The target is a putative LysR-type transcriptional regulator from Shigella, possibly a single domain: MLNSWPLAKDLQVLVEIVHSGSFSAAAATLGQTPAFVTKRIQILENTLATTLLNRSARGVVLTESGQRCYEHALEILTQYQRLVDDVTQIKRARRG

The starting binder is an antibody Fv: VH: EVQLVESGGGLVQPGRSLTLSCGASGFKFSNYEMHWVRQAPGKGLEWVSGIRPLGNNKGYADSVKGRFIISRDNAKNSLYLHMRSLTAEDTALYYCAKINDARDIGAKAMDYWGQGTLVTVSS VL: QSVLTQPPSVSAAPGQKVAISCSGSTSNIGANFVSWYQQFPGTAPKLLLYDNKPSNSGIPDRFSGSKSGTSATLGITGLQTGDEAVYFCSTRDRSPVRVLFGGGTKLTVL

In silico complex, binder last:
């Protein structure tokens, strides 16, 4: 079931790597180790059967698939936030 | 064509509040980290504040922390800077700037700037 | 409140070359790429270089950047009177969103 679809938390890890500019900076922001971050990206890449990031001593570069995945991840995470906001607003709206 | 247009500047008295706006067009605003940078007359550039694409992470210069709030409305392609407790040291031209989205994720720089909106804090 | 140090001014004759230095620390220049901005009087800053490379194809190849340790350098060859401007270096600091600017270097072409 979830093994055939990317997990939202792994999309968050990808987004954090892109926004932070490195695996180590993303790990620090997420309160995790660099090894954890690397593992979650490997799982995401296996799930999508494609490489999303190329890493070297000189830096980290999004592949073409990585760029597409990142753009979709931003939209998906935006909708997650809207879901939370909408449900929380309904709970706060009391009608006597 | 990328355009960033700041507005909301003006003359204000010390201690008052002011909200700056930056309207964006020509790019998918919701994908980009955005910043405010100011320049006092005859002085250099001073970073003021930045906000990530999702709006969940923000940064502030020490000189404005606690007094300024950055925000964005991705549905309206708009960036905001709410400034409280203004002092003469806040007098500057305030620029809105966009971070590039190069595939080299570490190569972040301000590739487009607005023309700025002038804030003058004077009694 | 800049932590990046630039000389306040440099000058040279047309056709010559200059180097503008930018000094920082391990937590900023030492850990992050450096970008350079050009600002003419009365205009917004313009991104000139990022990661030592031209920001776009309109930037003449006479502008170049380099970085070593905690220092960066903007090099300009074949100076023209139109290069007269203020040049700022910039980099990120430890915080994910925080950006630092140098104090700016006024280039005068005699």

The site includes the target's helical residues Glu16 to Ser20, a strand from Gly59 to Leu62, and a helix face from Glu64 to Thr78. Numbering runs sequentially along each chain, without an antibody scheme. All structures and effects on binding here are a model's predictions, presumably reasonable but not measured. Each mutant is built on and compared with the parent sequence, the best design so far.

## Mutant 1

Problem: How does heavy-chain R52M/D101S/R103L fare?

Solution: It underperforms badly in silico, with no reliable placement on the target. In the parent, CDR-H2 Arg52 forms a salt bridge with target Glu16, while in CDR-H3 Asp101 hydrogen-bonds to target Gln67 and Arg103 rests against target Glu64. Losing these polar side chains may be costly, but their effects cannot be separated.

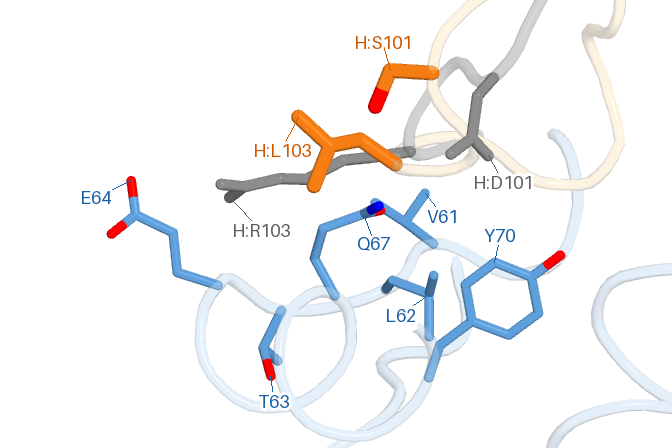
Heavy-chain R103L and D101S near target Leu62, Glu64 and Gln67, with old side chains gray, new ones orange and target residues blue. In every panel, a dashed line is a polar contact in that particular model; the text counts only contacts that most of the models share.

## Mutant 2

Problem: What does heavy-chain I105K do in CDR-H3?

Solution: The mutant underperforms by a wide margin in silico, and its binding mode is uncertain. Ile105 nestles among target Ile17, Val18, Gly21, Val60 and Leu62. This hydrophobic pocket probably cannot compensate for burying lysine's charge.

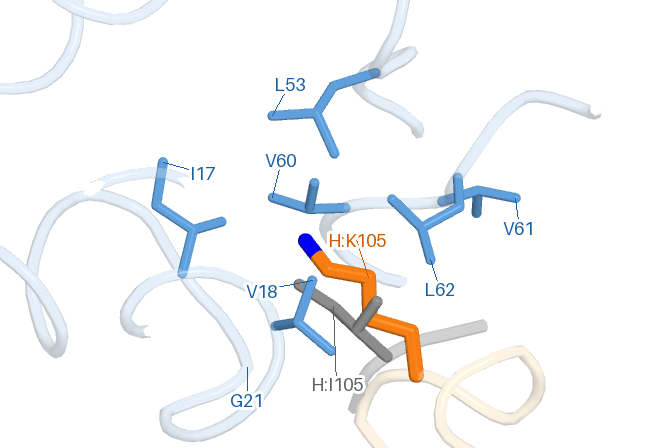
Heavy-chain I105K with target Ile17, Val18, Val60 and Leu62.

## Mutant 3

Problem: What follows from heavy-chain R52F?

Solution: It underperforms in silico. Phenylalanine still lies against target His19, but cannot reproduce arginine's salt bridge to target Glu16 or hydrogen bond to target Ser20. New contacts elsewhere, including light-chain Phe33 against target Arg58, apparently do not make up the loss.

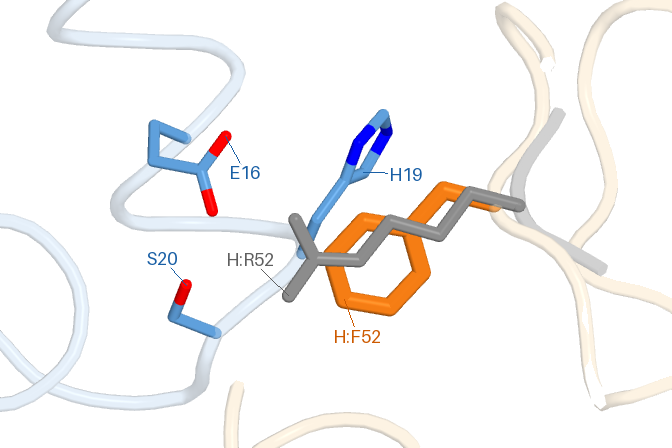
Heavy-chain R52F beside target Glu16, His19 and Ser20.

## Mutant 4

Problem: How does heavy-chain P53W/R103T/D104P compare with the parent?

Solution: In silico it underperforms severely, and the model cannot settle on a complex. Pro53 sits against target His19, where tryptophan may be too bulky. Proline at 104 could also distort CDR-H3 between residues 103 and 105, whose backbones hydrogen-bond to the target strand.

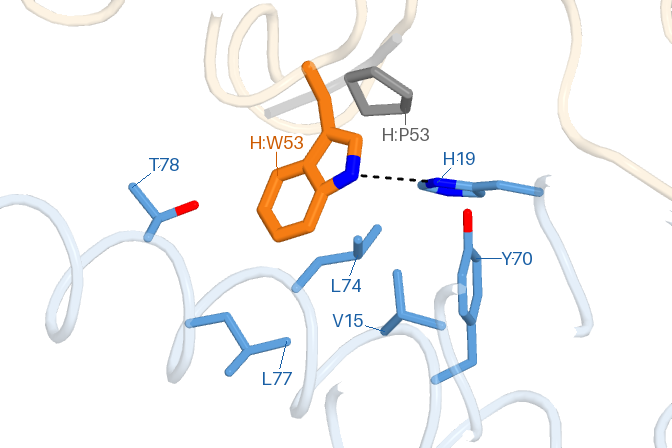
Heavy-chain P53W near target His19, Tyr70 and Leu74.

## Mutant 5

Problem: What is the effect of heavy-chain L54V/K108I?

Solution: The pair underperforms heavily in silico, leaving no dependable structure. CDR-H2 Leu54 touches target Leu74 and Leu77, which the shorter valine may not reach. CDR-H3 Lys108 hydrogen-bonds to the backbone of target Val18, something an isoleucine side chain cannot do. Either loss could matter.

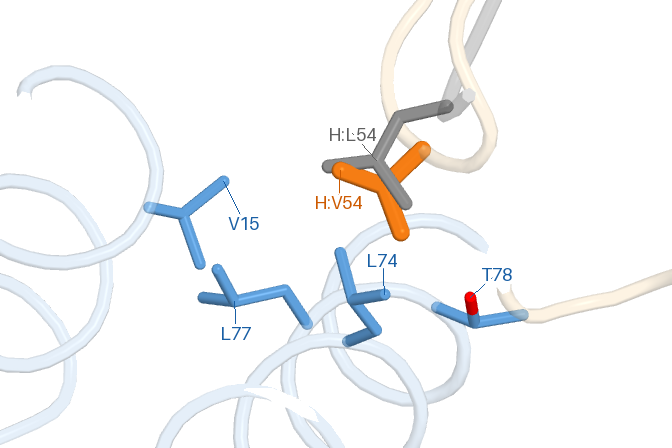
Heavy-chain L54V facing target Leu74, Leu77 and Thr78.

## Mutant 6

Problem: What does heavy-chain I99L do in CDR-H3?

Solution: It outperforms the parent in silico and becomes the new parent sequence. Neither side chain touches the target consistently, and heavy-chain Lys108 loses its packing against target His19. The contacts do not explain the gain, though a change in how the loop is supported is possible.

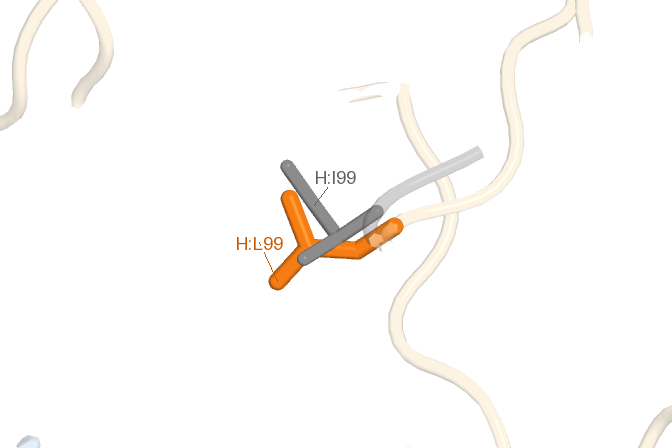
Heavy-chain I99L, with no target residue close enough to draw.

## Mutant 7

Problem: How does heavy-chain P53N/G106L fare?

Solution: This mutant underperforms greatly in silico and cannot be placed with confidence. Asparagine removes the proline ring that meets target His19. Gly106 only grazes target Gly21 and Val60, but leucine there may crowd the tip of CDR-H3.

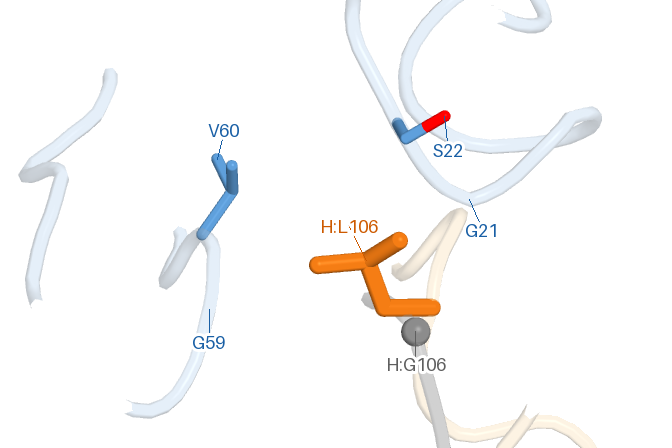
Heavy-chain G106L, laid onto the earlier design's pose, near target Gly21, Ser22 and Val60.

## Mutant 8

Problem: What happens with heavy-chain R103P?

Solution: It underperforms sharply in silico, with no convincing binding mode. Arg103 leans on target Leu62 and Glu64 and forms a backbone-to-backbone hydrogen bond with that leucine. Proline lacks an amide hydrogen and restricts the backbone, so it probably disrupts the pairing.

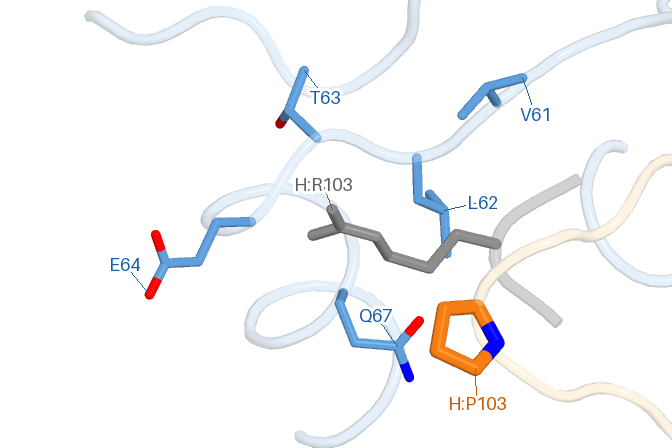
Heavy-chain R103P beside target Leu62, Glu64 and Gln67.

## Mutant 9

Problem: What comes of heavy-chain S30G/I105D with light-chain F33H?

Solution: The combination underperforms drastically in silico, and its orientation is unresolved. Heavy-chain Ser30 and light-chain Phe33 only brush target Leu74 and Arg58, respectively. Aspartate in the hydrophobic pocket is the likeliest cause, by analogy with I105K, though it is not tested alone.

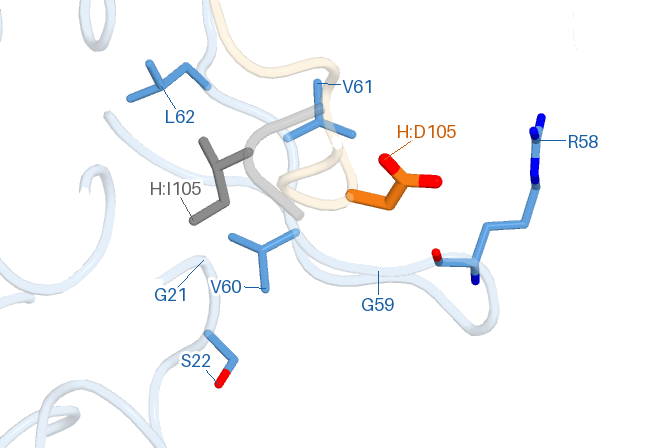
Heavy-chain I105D, laid onto the earlier design's pose, near target Gly21, Val60 and Leu62.

## Mutant 10

Problem: How does heavy-chain P53G/D104G compare?

Solution: In silico it underperforms by far, yielding no trustworthy complex. The proline against target His19 is gone, as is the aspartate skimming target Val60 and Val61. Glycine allows more backbone conformations, so both loops may hold their binding shapes less well.

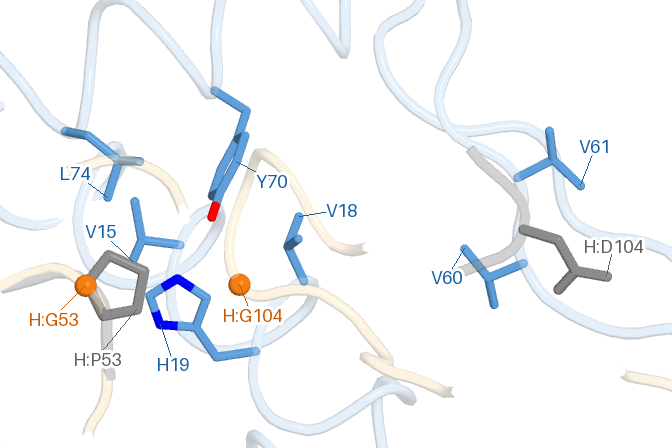
Heavy-chain D104G and P53G, laid onto the earlier design's pose, near target His19, Val60 and Val61.

## Mutant 11

Problem: What is the effect of heavy-chain I105L?

Solution: Leucine underperforms isoleucine in silico. It touches the same pocket residues and keeps the backbone hydrogen bond to target Val60, so the contacts leave the drop unexplained. Isoleucine's beta-branching may fit more snugly or favor an extended backbone.

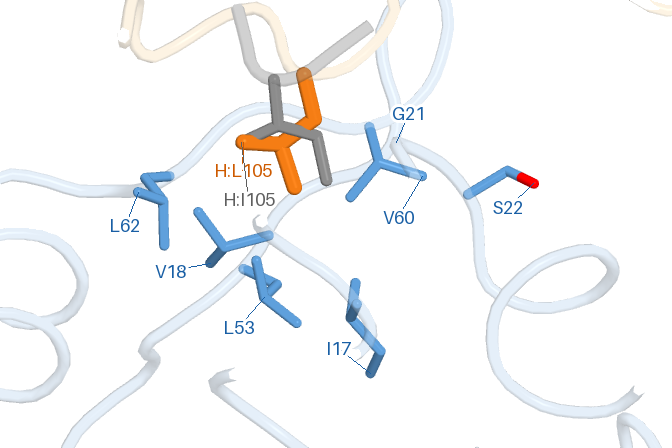
Heavy-chain I105L among target Ile17, Val18, Val60 and Leu62.

## Mutant 12

Problem: What follows from heavy-chain K28Y/R52H?

Solution: It underperforms steeply in silico, and the model is unsure where it sits. The parent has salt bridges from CDR-H1 Lys28 to target Glu75 and from Arg52 to target Glu16. Tyrosine is uncharged, and histidine is short and mostly neutral, so neither is likely to replace them.

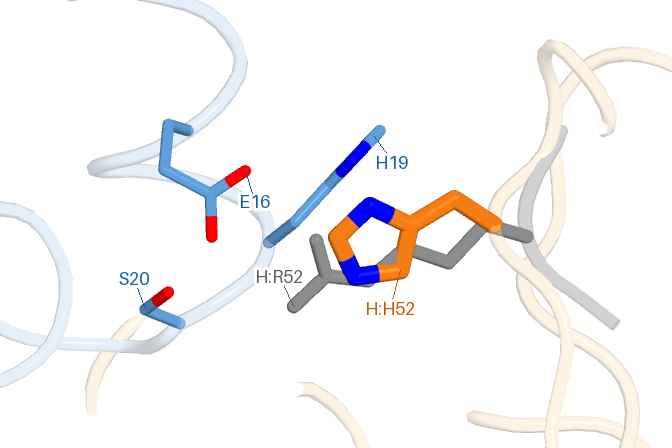
Heavy-chain R52H beside target Glu16, His19 and Ser20.

## Mutant 13

Problem: How does heavy-chain S30T/R103K fare?

Solution: The mutant underperforms in silico. Thr30, like serine, hardly reaches target Leu74, while heavy-chain Asn31 gains a hydrogen bond to target Tyr70. Lys103 keeps the backbone bond to target Leu62 but loses arginine's packing on target Leu62 and Glu64. Positive charge alone may not suffice here, although S30T could contribute.

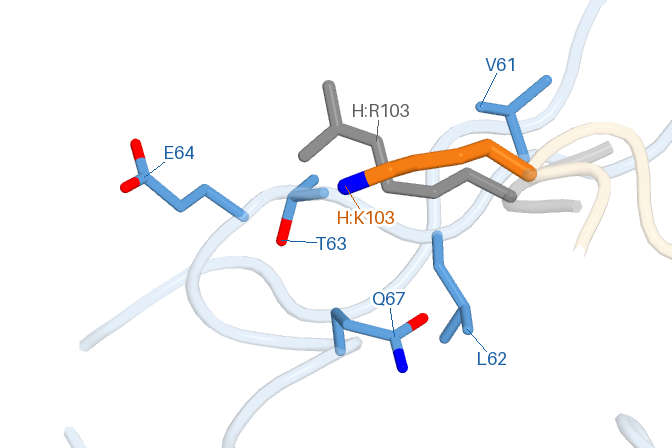
Heavy-chain R103K near target Leu62, Glu64 and Gln67.

## Mutant 14

Problem: What does heavy-chain N31R/D101L do?

Solution: It outperforms the parent in silico, and both mutations are carried forward. In CDR-H1, Arg31 keeps asparagine's contact with target Leu74 and adds packing and a salt bridge with target Glu71. Leu101 trades a hydrogen bond to target Gln67 for packing on target Tyr70, and removes a negative charge that lay near Glu71 in the starting design.

Both changes plausibly suit a helix face that is partly acidic and partly hydrophobic, but neither can be credited alone. The gain comes even though heavy-chain Lys28 loses its salt bridge to target Glu75.

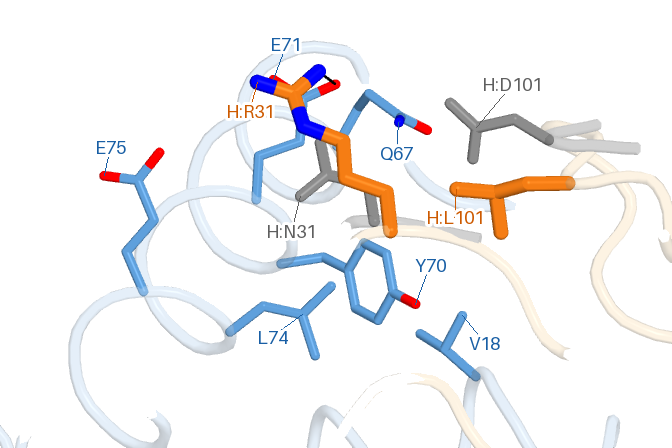
Heavy-chain N31R and D101L facing target Gln67, Tyr70, Glu71 and Leu74.

## Mutant 15

Problem: How does heavy-chain L54F/R103H/I105R compare?

Solution: It underperforms dramatically in silico, with no credible arrangement of the partners. Arg105 would bring charge into the hydrophobic pocket, a likely cause. Phe54 may also crowd target Leu74, Leu77 and Thr78, and His103 may miss arginine's contacts with target Glu64 and Gln67.

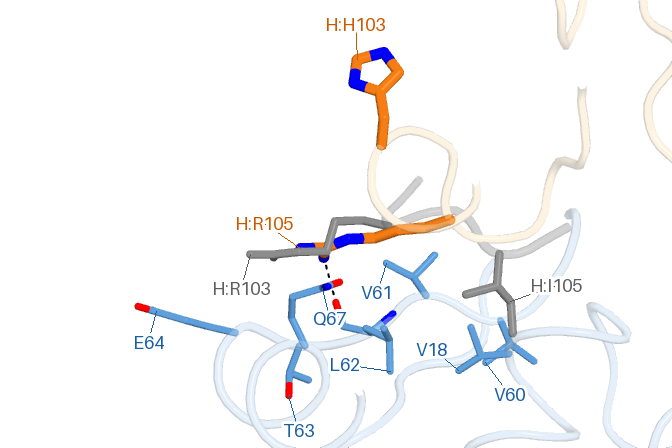
Heavy-chain I105R and R103H near target Val18, Val60, Leu62 and Glu64.

## Mutant 16

Problem: What comes of heavy-chain N57K/K58T/D104N?

Solution: This mutant outperforms the parent in silico and replaces it. In CDR-H2, Asn57 only skirts target Glu16, whereas the longer Lys57 rests on target Thr29. Heavy-chain position 58 makes no lasting contact before or after. Neutral Asn104 lightly touches the target from Arg58 to Val61, and light-chain Asp51 gains a salt bridge with target Arg58. Removing Asp104's charge might free that arginine to pair with the light chain, but no mutation is isolated.

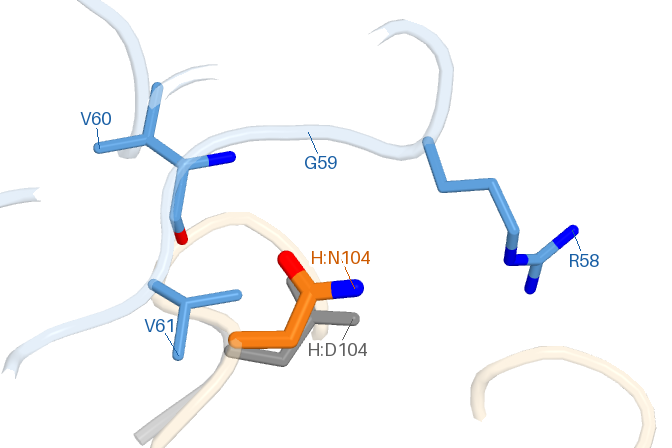
Heavy-chain D104N alongside target Arg58, Gly59, Val60 and Val61.

## Mutant 17

Problem: What happens with heavy-chain P53A/K57T/R103A?

Solution: In silico it underperforms the parent. Ala53 scarcely meets target His19, and Thr57 loses the contact with target Thr29, so reduced packing may explain the drop. Ala103 keeps the backbone bond to target Leu62, showing that this bond does not require arginine.

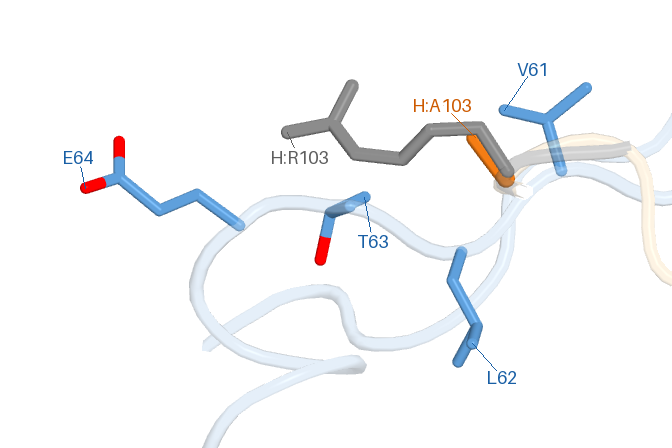
Heavy-chain R103A beside target Val61, Leu62 and Glu64.

## What the target wants

The best design is mutant 16, carrying heavy-chain N31R/N57K/K58T/I99L/D101L/D104N. It far outperforms the starting design in silico, with a confidently predicted interface.

Final sequence: VH: EVQLVESGGGLVQPGRSLTLSCGASGFKFSRYEMHWVRQAPGKGLEWVSGIRPLGNKTGYADSVKGRFIISRDNAKNSLYLHMRSLTAEDTALYYCAKLNLARNIGAKAMDYWGQGTLVTVSS VL: QSVLTQPPSVSAAPGQKVAISCSGSTSNIGANFVSWYQQFPGTAPKLLLYDNKPSNSGIPDRFSGSKSGTSATLGITGLQTGDEAVYFCSTRDRSPVRVLFGGGTKLTVL

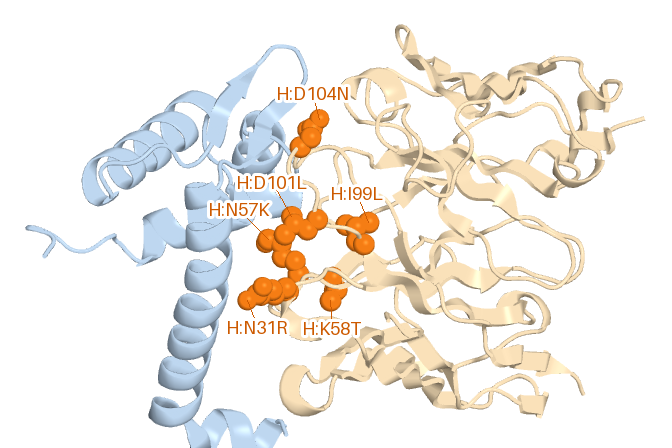
The final complex, with the target pale blue, the binder pale orange and side chains that differ from the start as orange spheres.

The predictions favor a CDR-H3 that pairs its backbone with target Val60 and Leu62 and fills the adjacent hydrophobic pocket with heavy-chain Ile105. They also favor long, positive side chains at the target's glutamates: heavy-chain Arg52 at Glu16 and, less certainly, Arg31 at Glu71.

Further preferences rest on combined mutations. In the heavy chain, they are Pro53 against target His19, Leu54 and Leu101 on the helix bearing target Tyr70 and Leu74, Lys57 at target Thr29, and Lys108 donating hydrogen bonds to the backbone of target Val18 and His19. Light-chain Asp51 complements target Arg58. Heavy-chain Leu99 is favored without a steady contact.

In the heavy chain, the predictions argue against charge or even leucine at 105, proline at 103, and giving up Arg52. More tentatively, they discourage other replacements of Arg103 or Pro53, bulk at 106, and glycine or proline at 104.